Scientist: What is the target?

Colleague: A thaumatin-like protein from the fungal family Omphalotaceae, possibly just one domain. The site is mostly loops, with some strands and short helical stretches.

Scientist: Here is the target sequence: MNKSFIVLQTAAFLYVVVAAKARIIAVKNDCDITIWYMFTAGDSLPDYPTGWEAAAGTFVNFTVPDNWTAGRIWGRTECDFSGSDGATACVTGSCNGGLECATSGGTGVPPATVAEWTLSGDGNADWYDVSLVDGFNLPMEITNSASCNIASCPVDLNADCPSELVGPSGSNGAIAGCKSACTAGLGGDISDSSACCTGSHDTAETCPSSGVPEYEFFKNNCPDAYAYAYDEDSGTALFTCDTSLSADYTLTFCP

And the starting minibinder, 86 residues long: MPRRGGGPRDWHHREYKMRVAILFLREKLQEEVEKFQDKLSREELEELLKQVIEKYSPDLERMGETPEEIYEYAFNDIVNYILSAQ

Backbone model:
């Protein structure tokens, strides 16, 4: 009788050893203002609130699945949820659903700087970037625990935002966001735009960076970020980290 | 929800095209809403958006989107945006 019981206990220990992997994402607000974060996932949604308030100088961390796919994090500025929970509750970066953005239909309102990940993706690699494809609101960088390269837009693009790209103003009257050429309507009709890369411009070959108004403004100031939809072809916008390194990531606002 | 499989480059471009279609339809719906003096109800905005989607189906096709994808991924987003902006 005792020998059969011992065998069952040994089998239970073997099953416990096979635990699922996870990664840590840290989000640091090194700005001097409150930010309201938002995250999304295309697949494998992290078990954490999809939006939260972050006072200046604070940070949080949370676990994400090691296959978190098409993940996006951005910061929202000057939010007031006391009226509508809708996509106009913040000066920049609003989404539907209020403080916790809707997991479906919660597309962010440009302009906003976006951090993006696909963990454990193609080529046995994590893929990550900082993207200005939806414009700019806050500087940010993605660092990691594995000595992989840093994706970043570490400068305040609002300071020298070209007049044709000026987005909303904050409560102090200063520029709070800088639109992409696409969202500013530069490059033609949105359905056939050399800036949005649509219609007759819907491939990398038909949408070169030379046809995107103000590409150099974004790219010269933030060479390690996407400056338009096909900027992976520059070799400077999209980053990888070998999945076997099991990197943890830190997103820092105002680095 | 991922729209389809493929590598990170493919996902980014496909998700991007949907975001551009959303921006386009937000603009077109807003233009129609501005023809009215009073705020529209959710039901009125939904009906107006259906008309906008039909009217601009050729433009959506040029952006690589179908009405079915718009109804599945974007419809509530656009209505909620305009409703909150009134």
């Amino acid at each position: 009788m005792n020998k059969s019981f011992i065998v069952l206990q040994t089998a239970a220990f073997l099953y416990v050893v096979v635990a699922a992997k996870a990664r840590i994402i840290a989000v640091k607000n090194d700005c001097d203002i409150t930010i309201w974060y938002m995250f999304t996932a295309g697949d494998s949604l992290p078990d954490y609130p999809t939006g939260w308030e972050a006072a200046a100088g604070t940070f949080v961390n949370f676990t994400v699945p090691d296959n978190w796919t098409a993940g996006r994090i951005w910061g929202r500025t000057e939010c007031d949820f006391s009226g509508s929970d809708g996509a106009t509750a913040c000066v920049t970066g609003s989404c539907n659903g209020g403080l916790e953005c809707a997991t479906s239909g919660g597309t962010g309102v440009p302009p906003a700087t976006v951090a993006e990940w696909t963990l454990s993706g193609d080529g046995n690699a994590d893929w990550y970037d900082v993207s200005l494809v939806d414009g700019f609101n806050l500087p940010m960088e993605i660092t990691n625990s594995a000595s992989c390269n840093i994706a970043s837009c570490p400068v305040d693009l609002n300071a020298d935002c070209p007049s044709e790209l000026v987005g909303p103003s904050g409560s102090n009257g200063a520029i709070a966001g800088c639109k992409s050429a696409c969202t500013a309507g530069l490059g033609g009709d949105i359905s056939d735009s050399s800036a949005c890369c649509t219609g007759s411009h819907d491939t990398a070959e038909t949408c070169p960076s030379s046809g995107v108004p103000e590409y150099e403004f974004f790219k010269n100031n933030c060479p390690d970020a996407y400056a338009y939809a096909y900027d992976e072809d520059s070799g400077t916008a999209l980053f990888t980290c070998d999945t076997s390194l099991s990197a943890d990531y830190t997103l820092t606002f105002c680095p | 929800m991922p729209r389809r499989g493929g590598g990170p480059r493919d996902w980014h471009h496909r998700e991007y095209k949907m975001r551009v279609a959303i921006l386009f339809l937000r603009e077109k719906l807003q233009e129609e809403v501005e023809k009215f003096q009073d705020k529209l109800s959710r039901e009125e905005l939904e009906e107006l958006l259906k008309q906008v989607i039909e009217k601009y189906s050729p433009d959506l096709e040029r952006m690589g989107e179908t009405p079915e994808e718009i109804y599945e991924y974007a419809f509530n987003d656009i209505v909620n945006y305009i409703l909150s902006a009134q």

How do they meet?

Colleague: The binder's first helix runs past target Trp127, Asp134 and Pro110. Its second lies by target Ser191, and its third by Ala87 and Asn96. All structures and outcomes here are computed, with no experiment behind them. Each variant is compared with the template, the best design so far.

Scientist: What does L23M/N76Q/S84V do?

Colleague: It is predicted to bind much worse. Met23 leaves target Pro110 for Thr183 and Ile190, and Val84 loses serine's hydrogen bonds to target Ala87 and Thr88. Position 76 makes no lasting contact either way. The binder shifts, and its Arg26 and Asp77 lose hydrogen bonds to target Thr107.

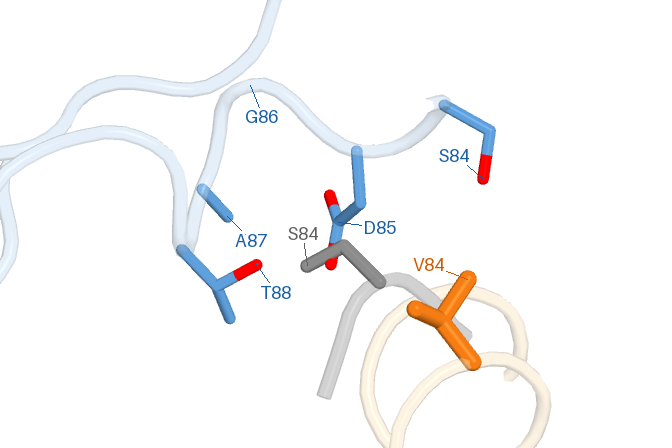
S84V beside target Asp85, Gly86, Ala87 and Thr88, with the old side chain gray, the new one orange and the target blue. Throughout, dashed lines are the polar contacts of just the one model drawn; the text follows the consensus of the predictions, so the two can differ.

Scientist: And M1T/H12M/R19Q?

Colleague: The modelled interaction gets weaker. Gln19 hydrogen-bonds to target Asp134, but a neutral amide cannot keep arginine's salt bridge, which may be the cost. Thr1 also loses a backbone bond to target Gly42, while Met12 rests against target Tyr226.

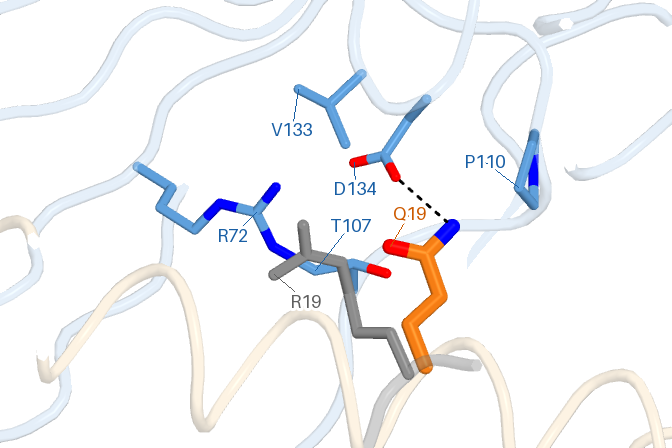
R19Q with target Arg72, Thr107 and Asp134.

Scientist: What about R19E/R26A/A85V?

Colleague: The predicted effect is strongly negative. Glu19 pairs with target Arg72 but puts a negative charge beside Asp134, apparently a poor trade. Ala26 cannot bond to the target's Thr107 backbone, and binder Leu23 slips off Pro110. Position 85 stays marginal.

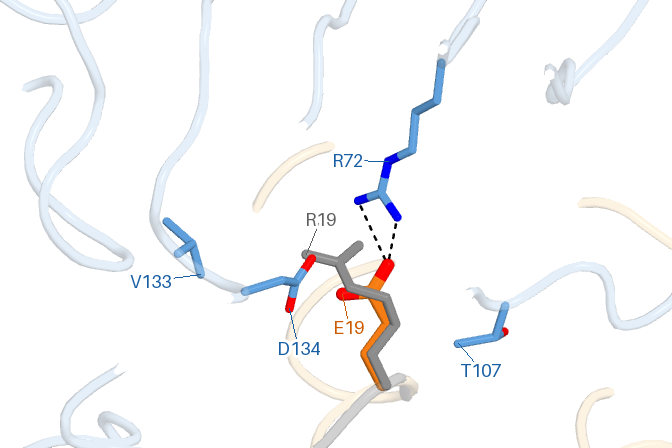
R19E with target Arg72, Thr107 and Asp134.

Scientist: How does W11S/M63H/S84L fare?

Colleague: It scores far below the template. Small Ser11 gives up tryptophan's packing on target Thr69 and Thr118, and His63 keeps little of methionine's contact with target Ile190, Ser191 and Thr198. Leu84 touches target Thr88 without serine's hydrogen bonds, and the binder moves.

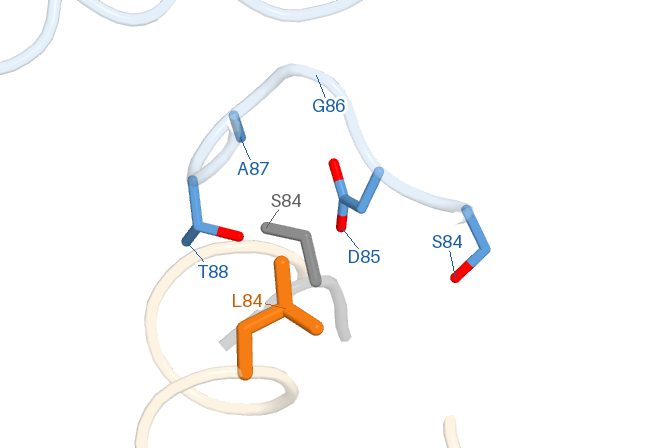
S84L with target Gly86, Ala87 and Thr88.

Scientist: What happens with P8H/W11R/Y16H?

Colleague: It is predicted to bind better and becomes the template. His8 lies against target Trp117, Trp127 and Leu238 and hydrogen-bonds to Thr118 and Asp129, which proline's side chain cannot do. Arg11 forms a salt bridge with target Asp43. His16 keeps tyrosine's bond to the target's Cys196 backbone. The new polar pairings probably help, though no edit is tested alone.

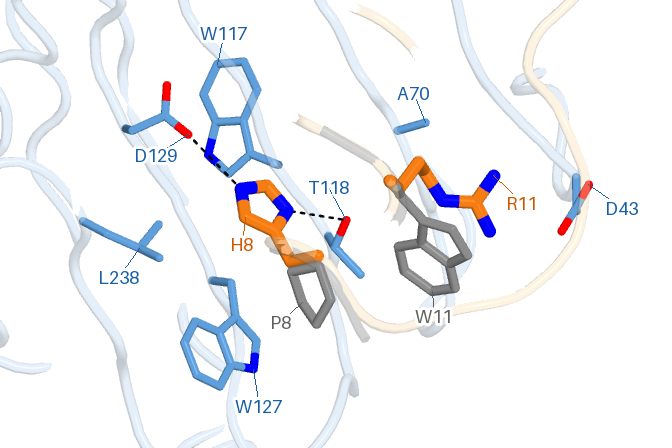
P8H and W11R with target Asp43, Thr118, Trp127 and Asp129.

Scientist: And R9A/H12N/S84E?

Colleague: The modelled interaction gets stronger, so these edits carry forward too. Ser84 only grazes the target in the preceding template, whereas Glu84 hydrogen-bonds to the backbone of target Gly86, Ala87 and Gly97. A carboxylate suits exposed backbone NH groups, making this the likeliest contributor. Ala9 still touches target Glu232, and Asn12 loses histidine's bond to target Glu116.

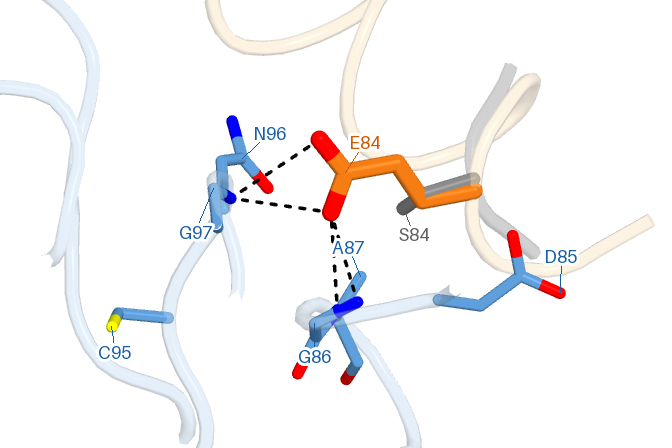
S84E with target Gly86, Ala87, Asn96 and Gly97.

Scientist: What comes of R11K/I22T/R62Q?

Colleague: Predicted binding is about unchanged, and the template stays. Lys11 preserves the salt bridge to target Asp43, and Thr22 still meets target Thr107. Gln62 loses the salt bridge to target Asp192 but bonds to Ser191, perhaps making up for binder Asp59, which lets go of it.

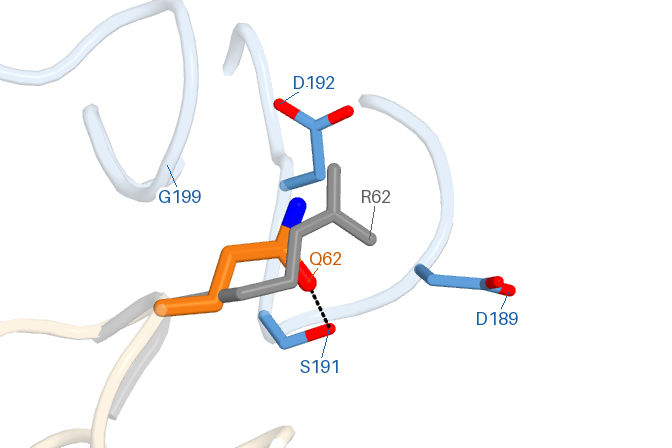
R62Q with target Ser191, Asp192 and Gly199.

Scientist: How about H13I/R19S/E84P?

Colleague: That is predicted to weaken binding greatly. Ile13 packs against target Ala229 and Tyr230 but lacks histidine's hydrogen bonds to Ala229 and Glu232. Ser19 loses the salt bridge to target Asp134, and Pro84 leaves its target loop. With polar anchors gone in several places, the binder repositions.

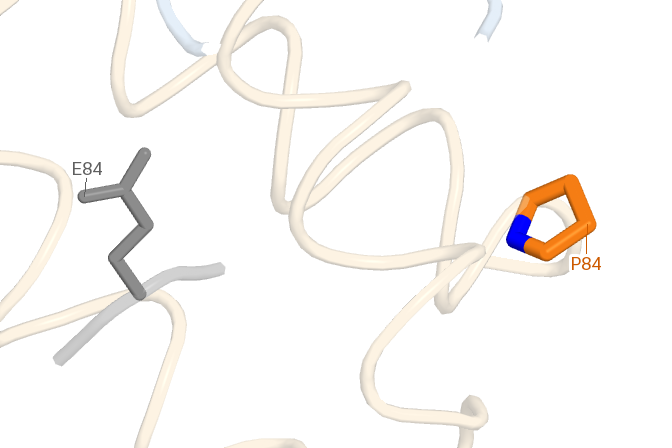
E84P, with the old binder laid onto the new pose and no target residue near enough to draw.

Scientist: What does H8Y/A9T/D77T do?

Colleague: It scores level with the template. Tyr8, another polar ring, keeps the packing on target Trp127 and the bond to Asp129. Thr9 still touches target Glu232. Thr77 exchanges aspartate's bonds to target Thr107 for one to the Ser104 backbone, which may compensate.

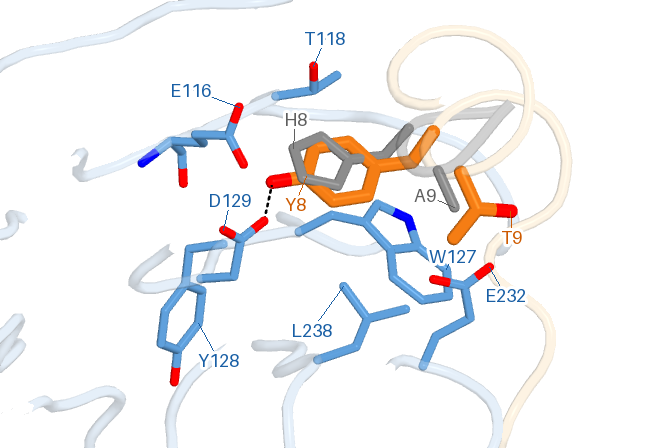
H8Y and A9T with target Glu116, Trp127, Asp129 and Glu232.

Scientist: And G6K/D77M/A85N?

Colleague: The predicted effect is negative. Met77 lies against target Cys95, Asn96 and Thr107 but loses aspartate's hydrogen bonds, suggesting this loop prefers a polar partner. Lys6 and Asn85 hardly reach the target. Binder Arg11 also loses its salt bridge to target Asp43, so the cause is uncertain.

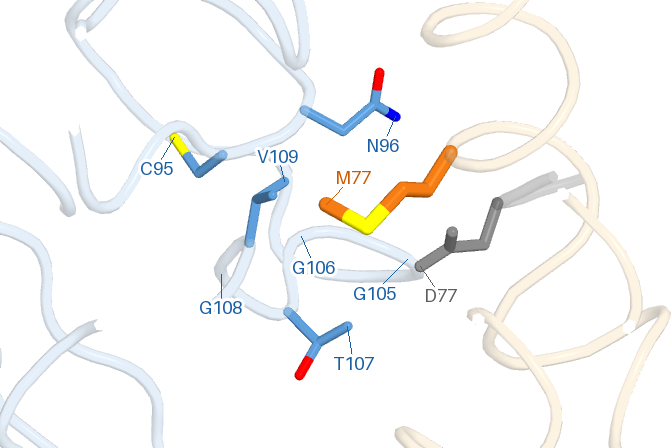
D77M with target Cys95, Asn96 and Thr107.

Scientist: What about A9V/R11Y/K17F?

Colleague: The modelled interaction holds roughly steady. Tyr11 stays against target Thr69 and Ala70 without the Asp43 salt bridge. Phe17 trades a bond to the target's Asp202 backbone for packing on Cys197, Thr198 and Tyr230, possibly offsetting that loss. Val9 keeps touching target Glu232.

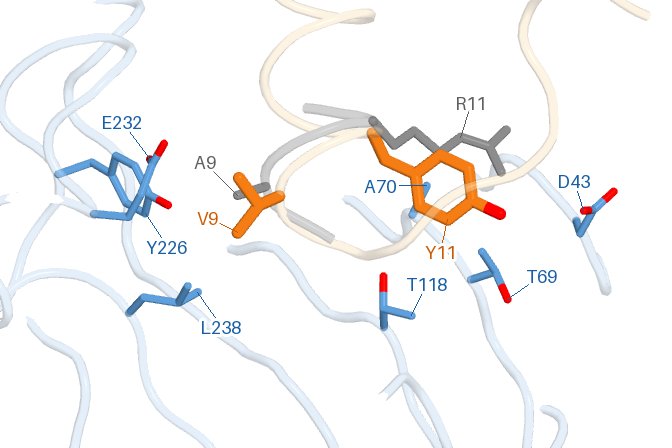
R11Y and A9V with target Asp43, Thr69, Ala70 and Glu232.

Scientist: How does I22A/F24R/E84K come out?

Colleague: It is predicted to bind far worse. Lys84 reverses the charge and loses glutamate's bonds to the target backbone, touching Thr88 instead. Ala22 no longer reaches target Thr107. Arg24 stays on target Ile190 and gains a salt bridge to Asp189, but the binder shifts and its Leu23 leaves target Pro110.

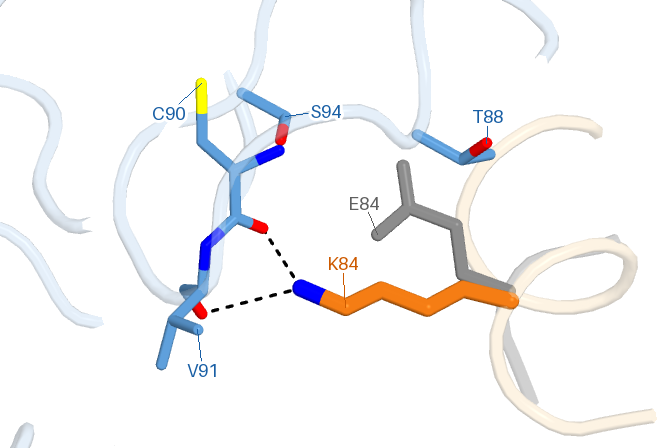
E84K, with the old binder laid onto the new pose, near target Thr88, Cys90, Val91 and Ser94.

Scientist: And N12K/L23V/R62Q?

Colleague: The predicted effect is about neutral. Val23 keeps leucine's contact with target Pro110. Lys12 gains a salt bridge to target Glu116 while Gln62 loses one to target Asp192, and the two may cancel.

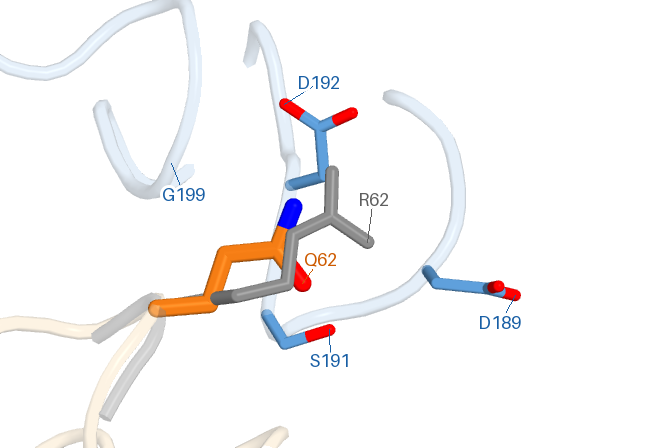
R62Q with target Asp189, Ser191 and Asp192.

Scientist: What happens with E15Y/L23M/D59N?

Colleague: The modelled interaction gets much weaker. Tyr15 gains packing on target Arg72 and Thr107, but the binder shifts, with Met23 leaving target Pro110 for Cys182 and Ile190. Asn59 removes a like-charge approach to target Asp189, yet also loses the bond to Ser191.

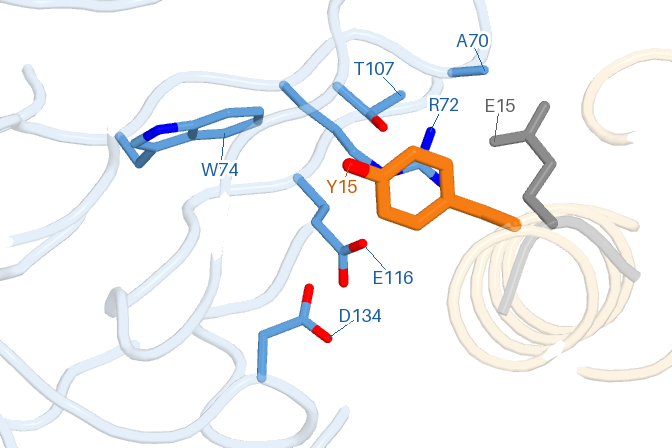
E15Y with target Ala70, Arg72 and Thr107.

Scientist: And R11F/L23I/D59N?

Colleague: It scores far below the template. Phe11 loses the salt bridge to target Asp43, but so does the tolerated tyrosine, so suspicion falls elsewhere. Ile23 moves from target Pro110 to Ile190, Asn59 again disengages, and the pose changes. The contacts don't explain why valine stays on Pro110 and isoleucine doesn't; the accompanying D59N may be involved.

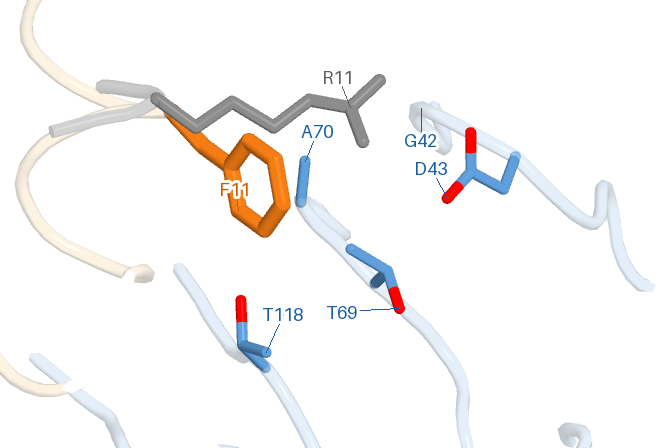
R11F with target Asp43, Thr69 and Ala70.

Scientist: Which design is best overall?

Colleague: The one combining P8H/W11R/Y16H with R9A/H12N/S84E. It is predicted to bind better than the start, with a confidently modelled interface: MPRRGGGHADRNHREHKMRVAILFLREKLQEEVEKFQDKLSREELEELLKQVIEKYSPDLERMGETPEEIYEYAFNDIVNYILEAQ

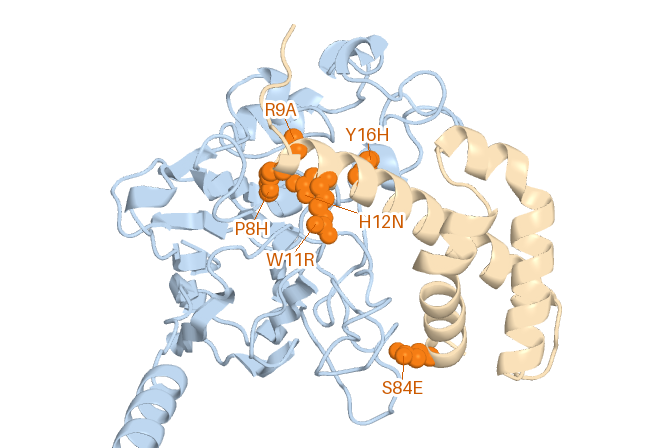
The final complex, with the target pale blue, the binder pale orange and the side chains changed from the start as orange spheres.

Scientist: So what does this target want from a binder?

Colleague: The predictions favor polar anchors around modest hydrophobic packing, though the grouped edits make each assignment an inference. On the binder's first helix, that means histidine or tyrosine at 8 for target Trp127 and Asp129, and arginine at 19 for target Asp134. Position 11 takes arginine or lysine for target Asp43, and tyrosine can serve. Leucine or valine at 23 holds target Pro110. The best design also has histidines at 13 and 16 bonding to the target backbone.

On the second helix, they favor keeping Asp59 and Met63 by target Ser191. On the third, they favor aspartate or threonine at 77 near target Asn96, and glutamate at 84 for the target backbone at Gly86, Ala87 and Gly97. Binder positions 9, 12 and 62 look more forgiving.

Avoid replacing Arg19, putting methionine at 77, or placing hydrophobic residues, proline or lysine at 84. Be wary too of D59N, and of anything that pulls binder position 23 off target Pro110.